# A Nanobody at the Phe92 Face of YabP

Phe92 lay on a helix near the C-terminal end of the target chain, an aromatic ring exposed beside the strand residues Ile35, Ser36 and Tyr43. It belonged to the sporulation protein YabP from a Clostridiales bacterium, and it marked one end of the site studied here. From there the site ran across the strand Glu33 to Thr37 and on to a second strand, Asn59 to Asp64. The flexible N-terminus, Met1 to Ile4, lay close by, and Lys83 and Lys89 added positive charge near Phe92.

The target sequence was: MEKIIKEDNQNKNTIESILLNNRKYLKLEGIVEVISTSDTTIYLRLKDTSLCITGEKINIVKLDINSGILEAEGKFSLIKFGKSGNFFKRLFK

The binder was a nanobody, a single antibody domain that makes most of its contacts through three loops, CDR1 to CDR3. The starting design was: EVQLVESGGGLVQAGGSLRLSCAASGFILGDHDMYWYRQAPGKEREWVAAILGGAQAVYADSVKGRFTISRDNSKNTVYLQMNSLKPEDTAVYYCNVRLPGDDGDFDYYWGQGTQVTVSS

In silico complex, binder last:
């Protein structure tokens, strides 16, 4: 038996931050949920929007969903906020 | 239809070990991100571990060093090896996958859960 559970609410503002050093190291704070990852893409949710990060040879070096922290290494090329409908169809096809 | 079925829970004394299994059907496990969550009575469900694409494993701080997540694609199954168990690890453990759905959204699929009870 499977059960689909909606993402839990966040009733308080969460401070979010994005640190990108030399386009090779990424640290995110304030993430609510990680949706999908690969060696070219990190797709996740923040409090009010989605975040898609693309690049090459992406390796997640730390992820703690409970504290909302993600750290990754790679060659990052794009950071995009907002709805991901058509964008993700292109990335995951 | 997508299904996840957990097994391997039980009663164990503190310091003991259990291995949980999450058998997937209705999709090819492949390199999909797979997650373990747990929920203790009266508490919110909390994330425990994930095995990400390319078999990269990540863990919550409370279980790091004690739990190991792994994947066997030939059996379409994800495992959670739990060592050095503590009473605080007592919970129902759920596996979860997020698969592409309509309109670029992802659908979440959960198993029914397996009970782990660690006695002091």
């Amino acid at each position: 038996m499977e059960k689909i559970i909606k993402e839990d609410n966040q009733n308080k503002n969460t401070i979010e931050s994005i640190l990108l050093n030399n386009r090779k190291y990424l640290k995110l704070e304030g993430i609510v949920e990680v949706i999908s990852t690969s060696d070219t893409t990190i797709y996740l949710r923040l409090k009010d929007t989605s975040l898609c990060i693309t690049g090459e040879k992406i390796n997640i070096v730390k992820l703690d969903i409970n504290s909302g922290i993600l750290e990754a290494e790679g060659k990052f090329s794009l950071i995009k906020f907002g709805k991901s409908g058509n964008f993700f169809k292109r990335l995951f096809k | 239809e997508v299904q996840l079925v957990e097994s391997g829970g039980g009663l164990v004394q503190a310091g003991g070990s259990l291995r949980l299994s999450c058998a997937a059907s209705g999709f090819i496990l492949g390199d999909h991100d797979m997650y373990w969550y747990r929920q203790a009575p009266g508490k919110e469900r909390e994330w425990v571990a994930a095995i990400l694409g390319g078999a990269q494993a990540v863990y919550a701080d409370s279980v790091k060093g004690r739990f190991t997540i792994s994947r066997d694609n030939s059996k379409n199954t994800v495992y959670l090896q739990m060592n050095s168990l503590k009473p605080e690890d007592t919970a129902v453990y759920y596996c979860n996958v997020r698969l592409p759905g309509d309109d670029g959204d992802f659908d979440y699929y959960w198993g029914q859960g397996t009970q782990v009870t660690v006695s002091s």

Residues in both chains are numbered sequentially from the first one shown. Every structure and every binding effect described here was computed, and nothing was measured.

In the starting model, Phe106 of CDR3 sat against Phe92, Tyr43, Ile35 and Ser36. Asp33 and Tyr35 of CDR1 reached the strand at Thr37 and Val34, while Leu52, Gln56 and Val58 of CDR2 faced the second strand. Each trial altered the best design so far, called the template.

## CDR2 at Ile60, CDR1 at Val34

In the first trial, the L52N variant was predicted to bind the target less strongly than the template, which was kept. Leu52 of the binder had rested against Ile60 of the target. With asparagine there, the model gave no placement that could be trusted. A polar amide probably suited the greasy Ile60 less well than leucine had.

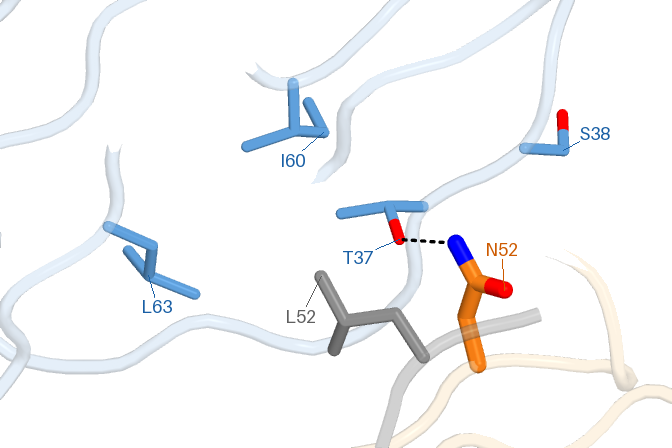
Close-up of L52N, with the old side chain in gray, the new one in orange and target residues Thr37, Ser38, Ile60 and Leu63 in blue. Dashes in these pictures mark polar contacts in a single prediction; only those that persist from model to model count as bonds in the text.

The second trial tested Y109P, near the end of CDR3. Its effect on this binder was a large predicted drop in affinity, and the template stood. Tyr109 had held no lasting contact with the target, so lost contacts did not explain the result, and the new model was itself unreliable. Proline stiffens the backbone, which may have disturbed the rest of the loop.

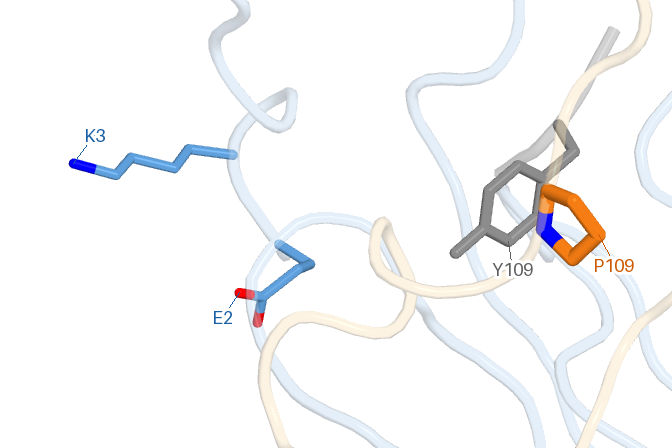
Close-up of Y109P, with target residues Glu2 and Lys3.

In the third trial, the predicted outcome of Y35K for engagement of the target was a large loss, and the mutation was dropped. The side chain of Tyr35 had hydrogen-bonded to the backbone of Val34 while its ring covered Ile65. Lysine left the model without a dependable pose. It offered a charge where an aromatic ring had met a hydrophobic residue, a likely reason for the loss.

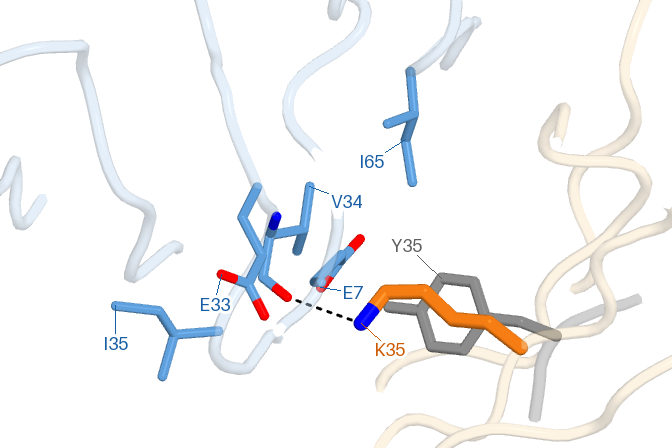
Close-up of Y35K, with target residues Glu7, Glu33, Val34, Ile35 and Ile65.

The fourth trial combined Y35F and L52A, and the bond with the target was predicted to be weaker than in the template, which stayed in place. Phe35 still covered Ile65 but had lost the hydroxyl group, and with it the hydrogen bond to Val34. Ala52 only grazed Thr37 and Ile60. Arg98 of the binder gained a salt bridge with Glu33, evidently not enough to compensate. The smaller, less polar pair probably gave up too much, though the trial could not divide the loss between them.

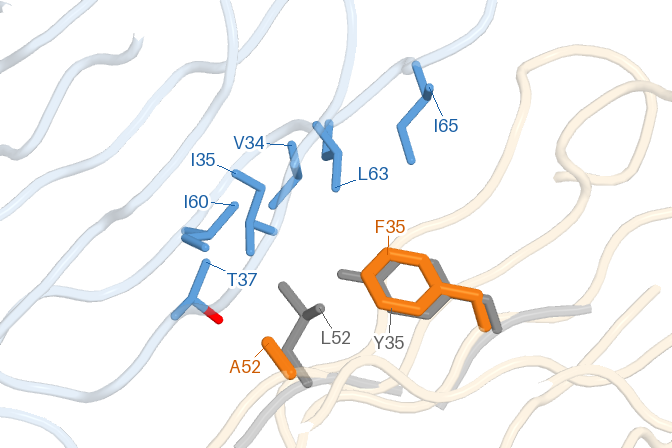
Close-up of Y35F and L52A, with target residues Val34, Ile35, Thr37, Ile60, Leu63 and Ile65.

The fifth trial returned to position 52 alone. What L52P did to this binder was lower its predicted affinity by a wide margin, and the template was retained. The leucine contact with Ile60 was replaced by a model too uncertain to interpret. Proline is smaller and more rigid than leucine, and either property could have hurt here.

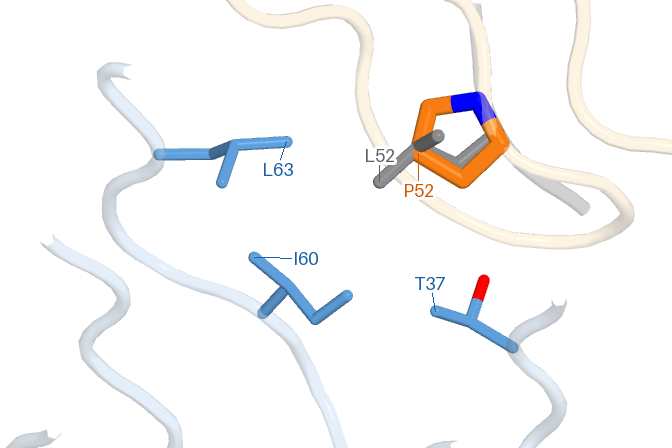
Close-up of L52P, with target residues Thr37, Ile60 and Leu63.

## CDR3 and CDR1 from Lys89 to Thr37

The sixth trial introduced G104S, and its predicted outcome for engagement of the target was essentially no change, so the template was not replaced. Gly104, in CDR3, had made only marginal contact with Ser84, Gly85, Phe88 and Lys89. Ser104 made an equally slight contact with Tyr43. With so little touching before or after, a small polar side chain probably had little to alter.

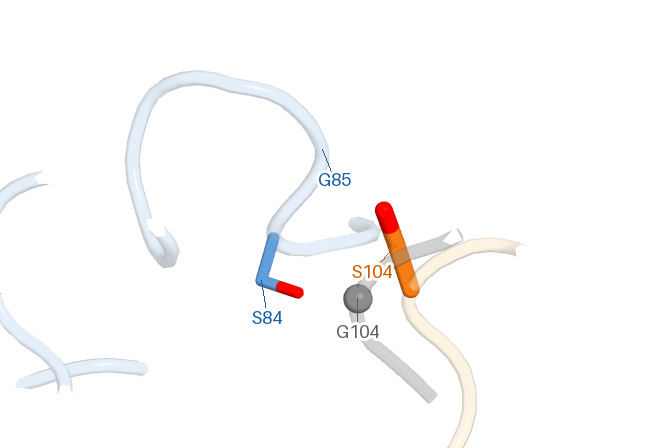
Close-up of G104S, with target residues Ser84 and Gly85.

In the seventh trial, the variant carrying D33G and Y35V was predicted to bind far more weakly than the template, which remained the reference. The Asp33 side chain had hydrogen-bonded to Thr37, including its backbone, and Tyr35 had bonded to the backbone of Val34 and covered Ile65. Neither replacement settled into a credible position. Neither glycine nor valine can form a side-chain hydrogen bond, which may account for the loss, but the share of each mutation stayed unknown.

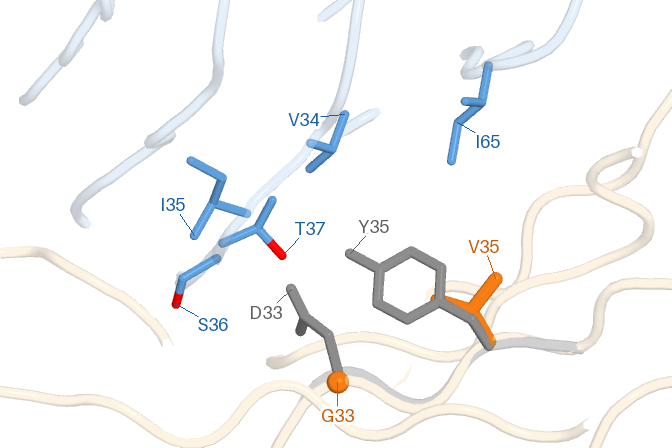
Close-up of D33G and Y35V, with the variant laid onto the earlier design's pose and target residues Val34, Ile35, Ser36, Thr37 and Ile65.

The eighth trial changed the residue facing Phe92. The effect of F106L on this binder was a large predicted fall in affinity, and the mutation was not kept. The Phe106 ring had lain against Ile35, Ser36, Tyr43 and Phe92, whereas the leucine variant gave no reliable pose. Leucine is hydrophobic too, so the missing aromatic ring was the likelier cause.

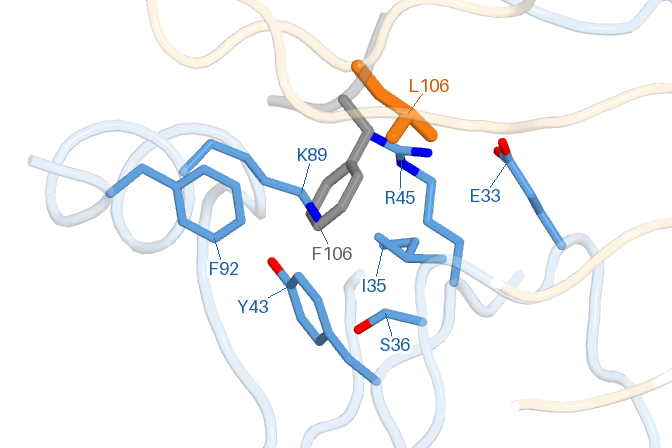
Close-up of F106L, with target residues Glu33, Ile35, Ser36, Tyr43, Arg45, Lys89 and Phe92.

## The CDR2 edge along the second strand

The ninth trial placed a long, positively charged side chain in CDR2, and the predicted outcome of G54R for engagement of the target was an improvement. The variant became the new template. The contacts did not explain this: neither Gly54 nor Arg54 held the target steadily, and Tyr35 even lost its hydrogen bond to the backbone of Val34.

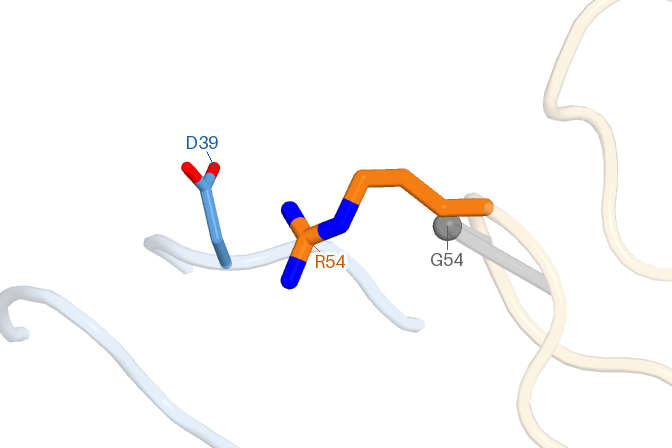
Close-up of G54R, with target residue Asp39.

In the tenth trial, the V58F variant was predicted to bind the target much more strongly than the template, and it was carried forward in turn. Val58 had touched only Leu63. Phe58 spread over Ile60, Val61, Lys62 and Leu63 as the whole pose shifted. Tyr35 regained its bond to Val34, and Gln56 bonded to Asn59, while Trp47 let go of Leu63 and Gln56 no longer lay against Ile60. The larger aromatic side chain probably covered more of this mostly hydrophobic strand.

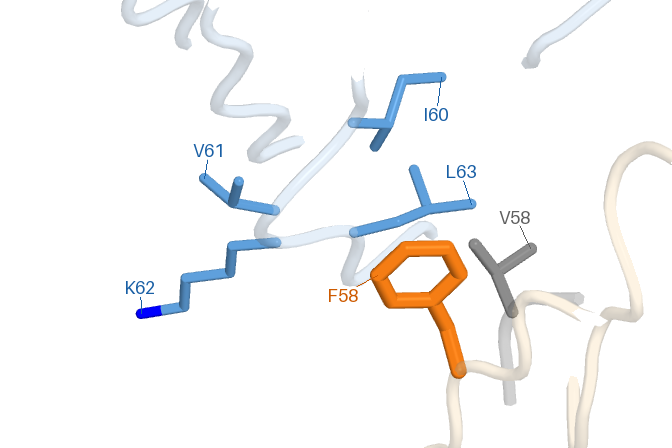
Close-up of V58F, with target residues Ile60, Val61, Lys62 and Leu63.

## CDR3 beside the target's N-terminus

The eleventh trial revisited the end of CDR3. What Y109A did to this binder was lower its predicted affinity, and the template held. In the current pose Tyr109 had lain against Lys3 of the target. Ala109 made no durable contact, and the pose moved. Alanine was probably too small to replace the tyrosine ring.

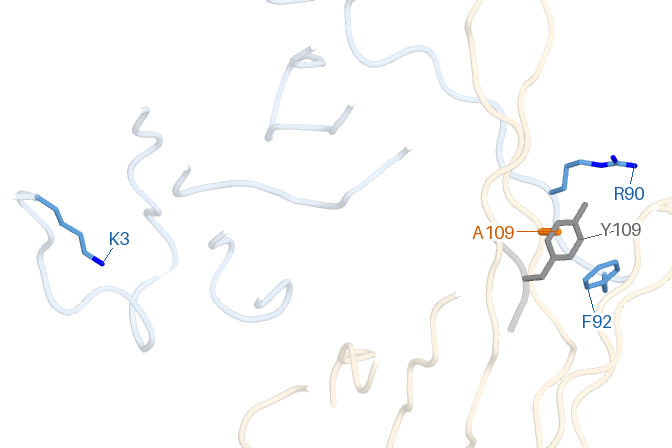
Close-up of Y109A, with target residues Lys3, Arg90 and Phe92.

The twelfth trial joined Q56N in CDR2 to D107Y in CDR3, and the predicted outcome for engagement of the target was an improvement. Both mutations entered the template. Asn56 kept the hydrogen bond to the backbone of Ile60 but lost the one to Asn59. Asp107 had touched only Lys3, whereas Tyr107 lay along Met1, Glu2 and Lys3. Arg98 now also lay against Ile4 and Glu33, and Asp105 against Lys3, although Tyr35 again lost its bond to Val34. The wider reach of the tyrosine was a plausible source of the gain, but no variant separated the two mutations.

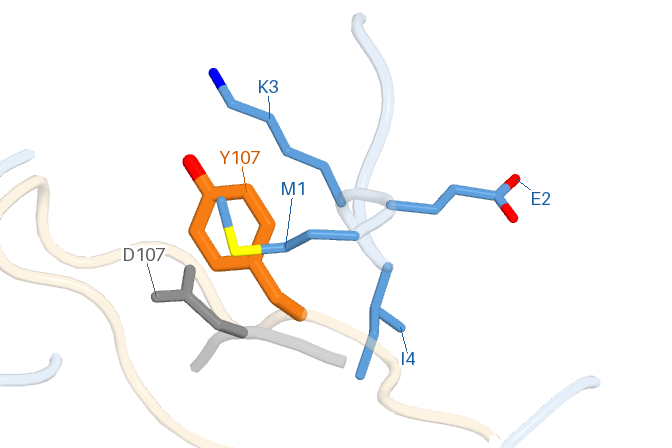
Close-up of D107Y, with target residues Met1, Glu2, Lys3 and Ile4.

## Asp33 at Thr37, Asp102 at Lys89

In the thirteenth trial, the D33A variant was predicted to bind less strongly than the template, which was left unaltered. The two hydrogen bonds from the Asp33 side chain to Thr37 disappeared. Ala33 instead touched Val34 and formed a backbone-to-backbone bond with Ile35. The pose shifted, so that Asp31 met Thr37 and Tyr35 recovered its bond to Val34, while Trp47 lost its hold on Asn66 and Arg98 its contact with Ile4. Alanine's lack of a polar group probably cost more than these new contacts returned.

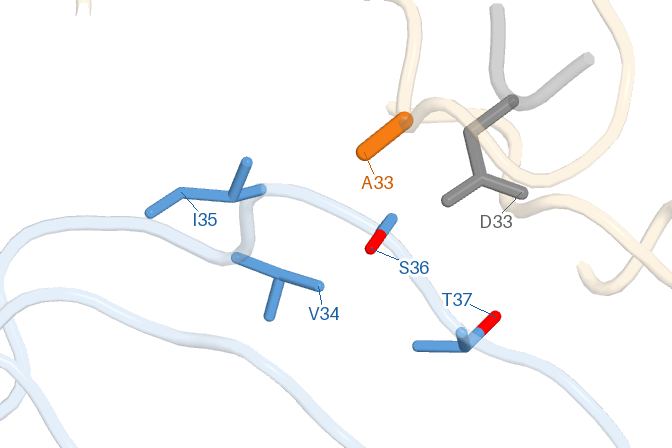
Close-up of D33A, with target residues Val34, Ile35, Ser36 and Thr37.

The fourteenth trial tested D102M, which left the predicted affinity of this binder about where it was, and the template was kept. The backbone of Asp102 had hydrogen-bonded to Lys89, and Met102 held nothing steadily. Asp105 also lost its salt bridge with Lys83. As the prediction hardly moved, these polar links to the lysines may have contributed little.

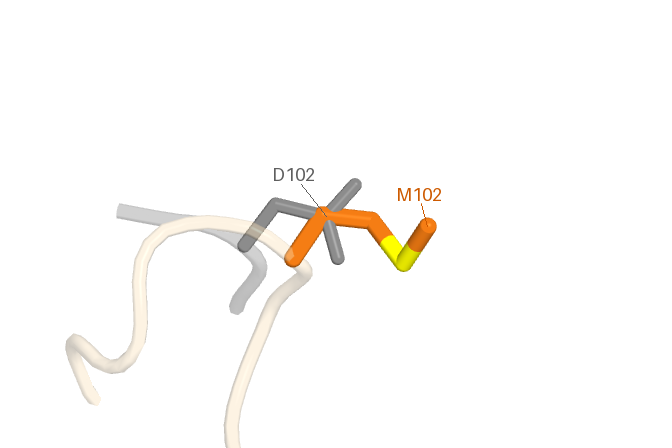
Close-up of D102M, with the old binder laid onto the new pose and no target residue close enough to be drawn.

## Residue 58 and CDR3 on either side of Glu33

The fifteenth trial enlarged the ring at position 58, and the predicted outcome of F58W for engagement of the target was a loss. Phe58 therefore stayed. Trp58 still covered Val61, Lys62 and Leu63 but no longer Ile60, and the pose shifted. Leu52 gained Leu63, but at CDR3 Arg98 lost Ile4, Asp102 its bond to Lys89 and Asp105 its contact with Lys3. Tryptophan was perhaps too bulky to fit without moving the binder.

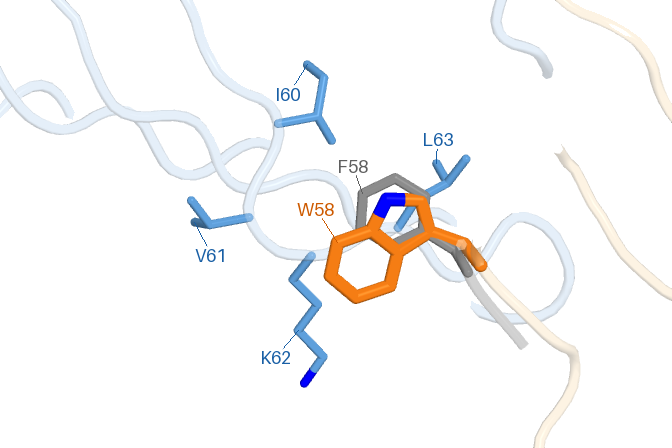
Close-up of F58W, with target residues Ile60, Val61, Lys62 and Leu63.

In the sixteenth trial, the Y108R variant was predicted to bind about as strongly as the template, which was not replaced. Tyr108 had hydrogen-bonded to Glu33, touched Glu2, Ile4 and Glu33, and shared a backbone bond with Glu2. Arg108 exchanged all this for a salt bridge with Glu33. Arg98 moved from Ile4 to Ile35 and lost its bond to Val34, and Asp105 left Lys3. The attraction between opposite charges may have offset the lost contacts.

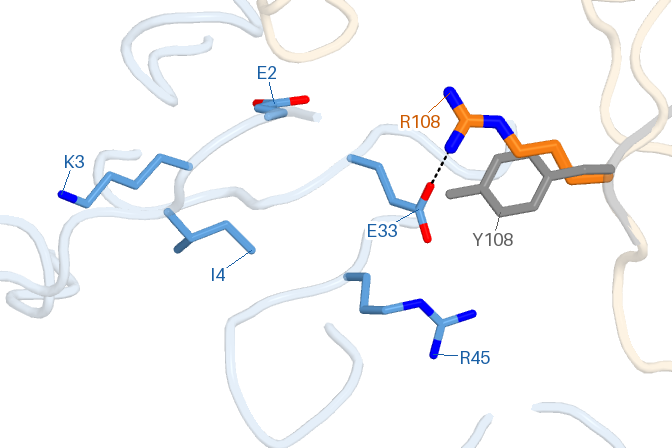
Close-up of Y108R, with target residues Glu2, Lys3, Ile4, Glu33 and Arg45.

The seventeenth trial returned to the ring near Phe92. F106Y left this binder's predicted affinity nearly unchanged, and the template stayed as it was. Phe106 had touched Ile4, Ile35, Ser36, Tyr43 and Phe92 and formed a backbone bond with Ile4. Tyr106 kept only Ile35, Ser36 and Tyr43, and the bonds from Asp102 to Lys89 and from Asp105 to Lys83 were lost. The retained aromatic ring may have preserved most of what mattered.

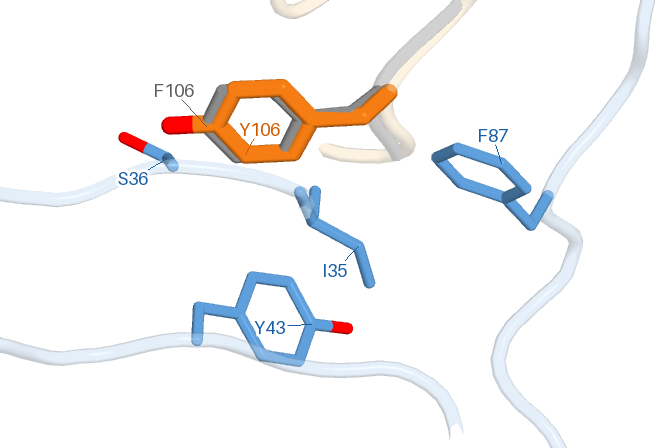
Close-up of F106Y, with the old binder laid onto the new pose and target residues Ile35, Ser36, Tyr43 and Phe87.

In the eighteenth trial, the predicted outcome of F106I for engagement of the target was a loss, and the mutation was rejected. Of the contacts Phe106 had made, Ile106 kept only the one with Ile35. The backbone bond to Ile4 went too, as did the bond from Asp102 to Lys89 and the contact between Tyr107 and Glu2. As with leucine, a hydrophobic side chain without a ring was probably a poor substitute.

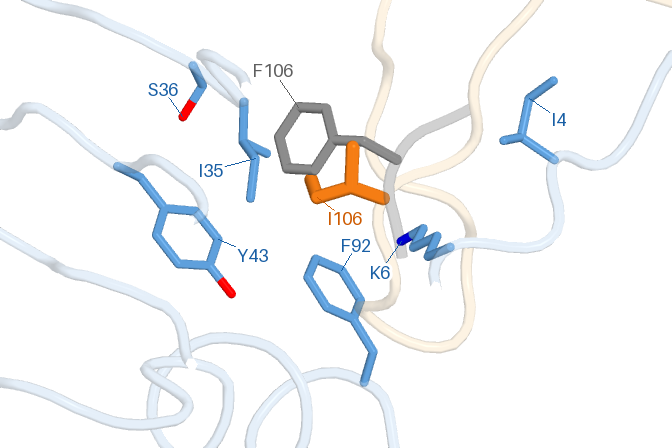
Close-up of F106I, with target residues Ile4, Lys6, Ile35, Ser36, Tyr43 and Phe92.

## The final interface

The best design overall was the template set in the twelfth trial, which carried G54R, V58F, Q56N and D107Y. It was predicted to bind far more strongly than the starting design, and its modelled interface was confident. Its sequence was: EVQLVESGGGLVQAGGSLRLSCAASGFILGDHDMYWYRQAPGKEREWVAAILGRANAFYADSVKGRFTISRDNSKNTVYLQMNSLKPEDTAVYYCNVRLPGDDGDFYYYWGQGTQVTVSS

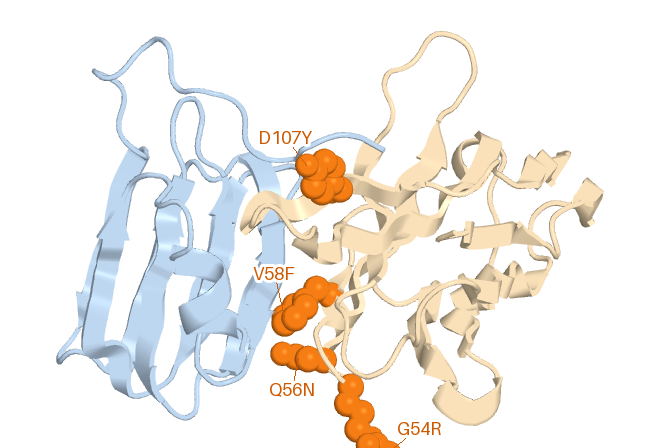
The whole final complex, with the target in pale blue, the binder in pale orange and the side chains that differ from the start as orange spheres.

## What this face of YabP wants from a binder

The predictions favored an aromatic ring at position 106, against Ile35, Ser36 and Tyr43. Phenylalanine and tyrosine were nearly equivalent there, while leucine and isoleucine both lost. At position 58, facing Ile60 to Leu63, they favored phenylalanine over the smaller valine and the larger tryptophan. Leucine was preferred at position 52 beside Ile60: asparagine and proline each did worse, as did alanine when paired with Y35F.

In CDR1, the predictions favored an aspartate at position 33 to hydrogen-bond with Thr37. Alanine lost on its own, and glycine lost alongside Y35V. Tyrosine was the best choice seen at position 35, where lysine was clearly poor, but phenylalanine and valine were tested only in combinations. Its contact with Ile65 seemed steadier than its bond to Val34, which came and went even as designs improved.

Along the N-terminus, tyrosine at position 109 was favored over alanine and proline. Tyrosine at position 107 was promising, but its benefit was never separated from that of Q56N. At position 108, tyrosine and arginine served about equally well opposite Glu33. Positions 102 and 104 tolerated the changes tried, and the gain from arginine at position 54 remained unexplained.

What the predictions advised against was losing the ring at position 106, shrinking or stiffening residue 52, and removing the acid at position 33.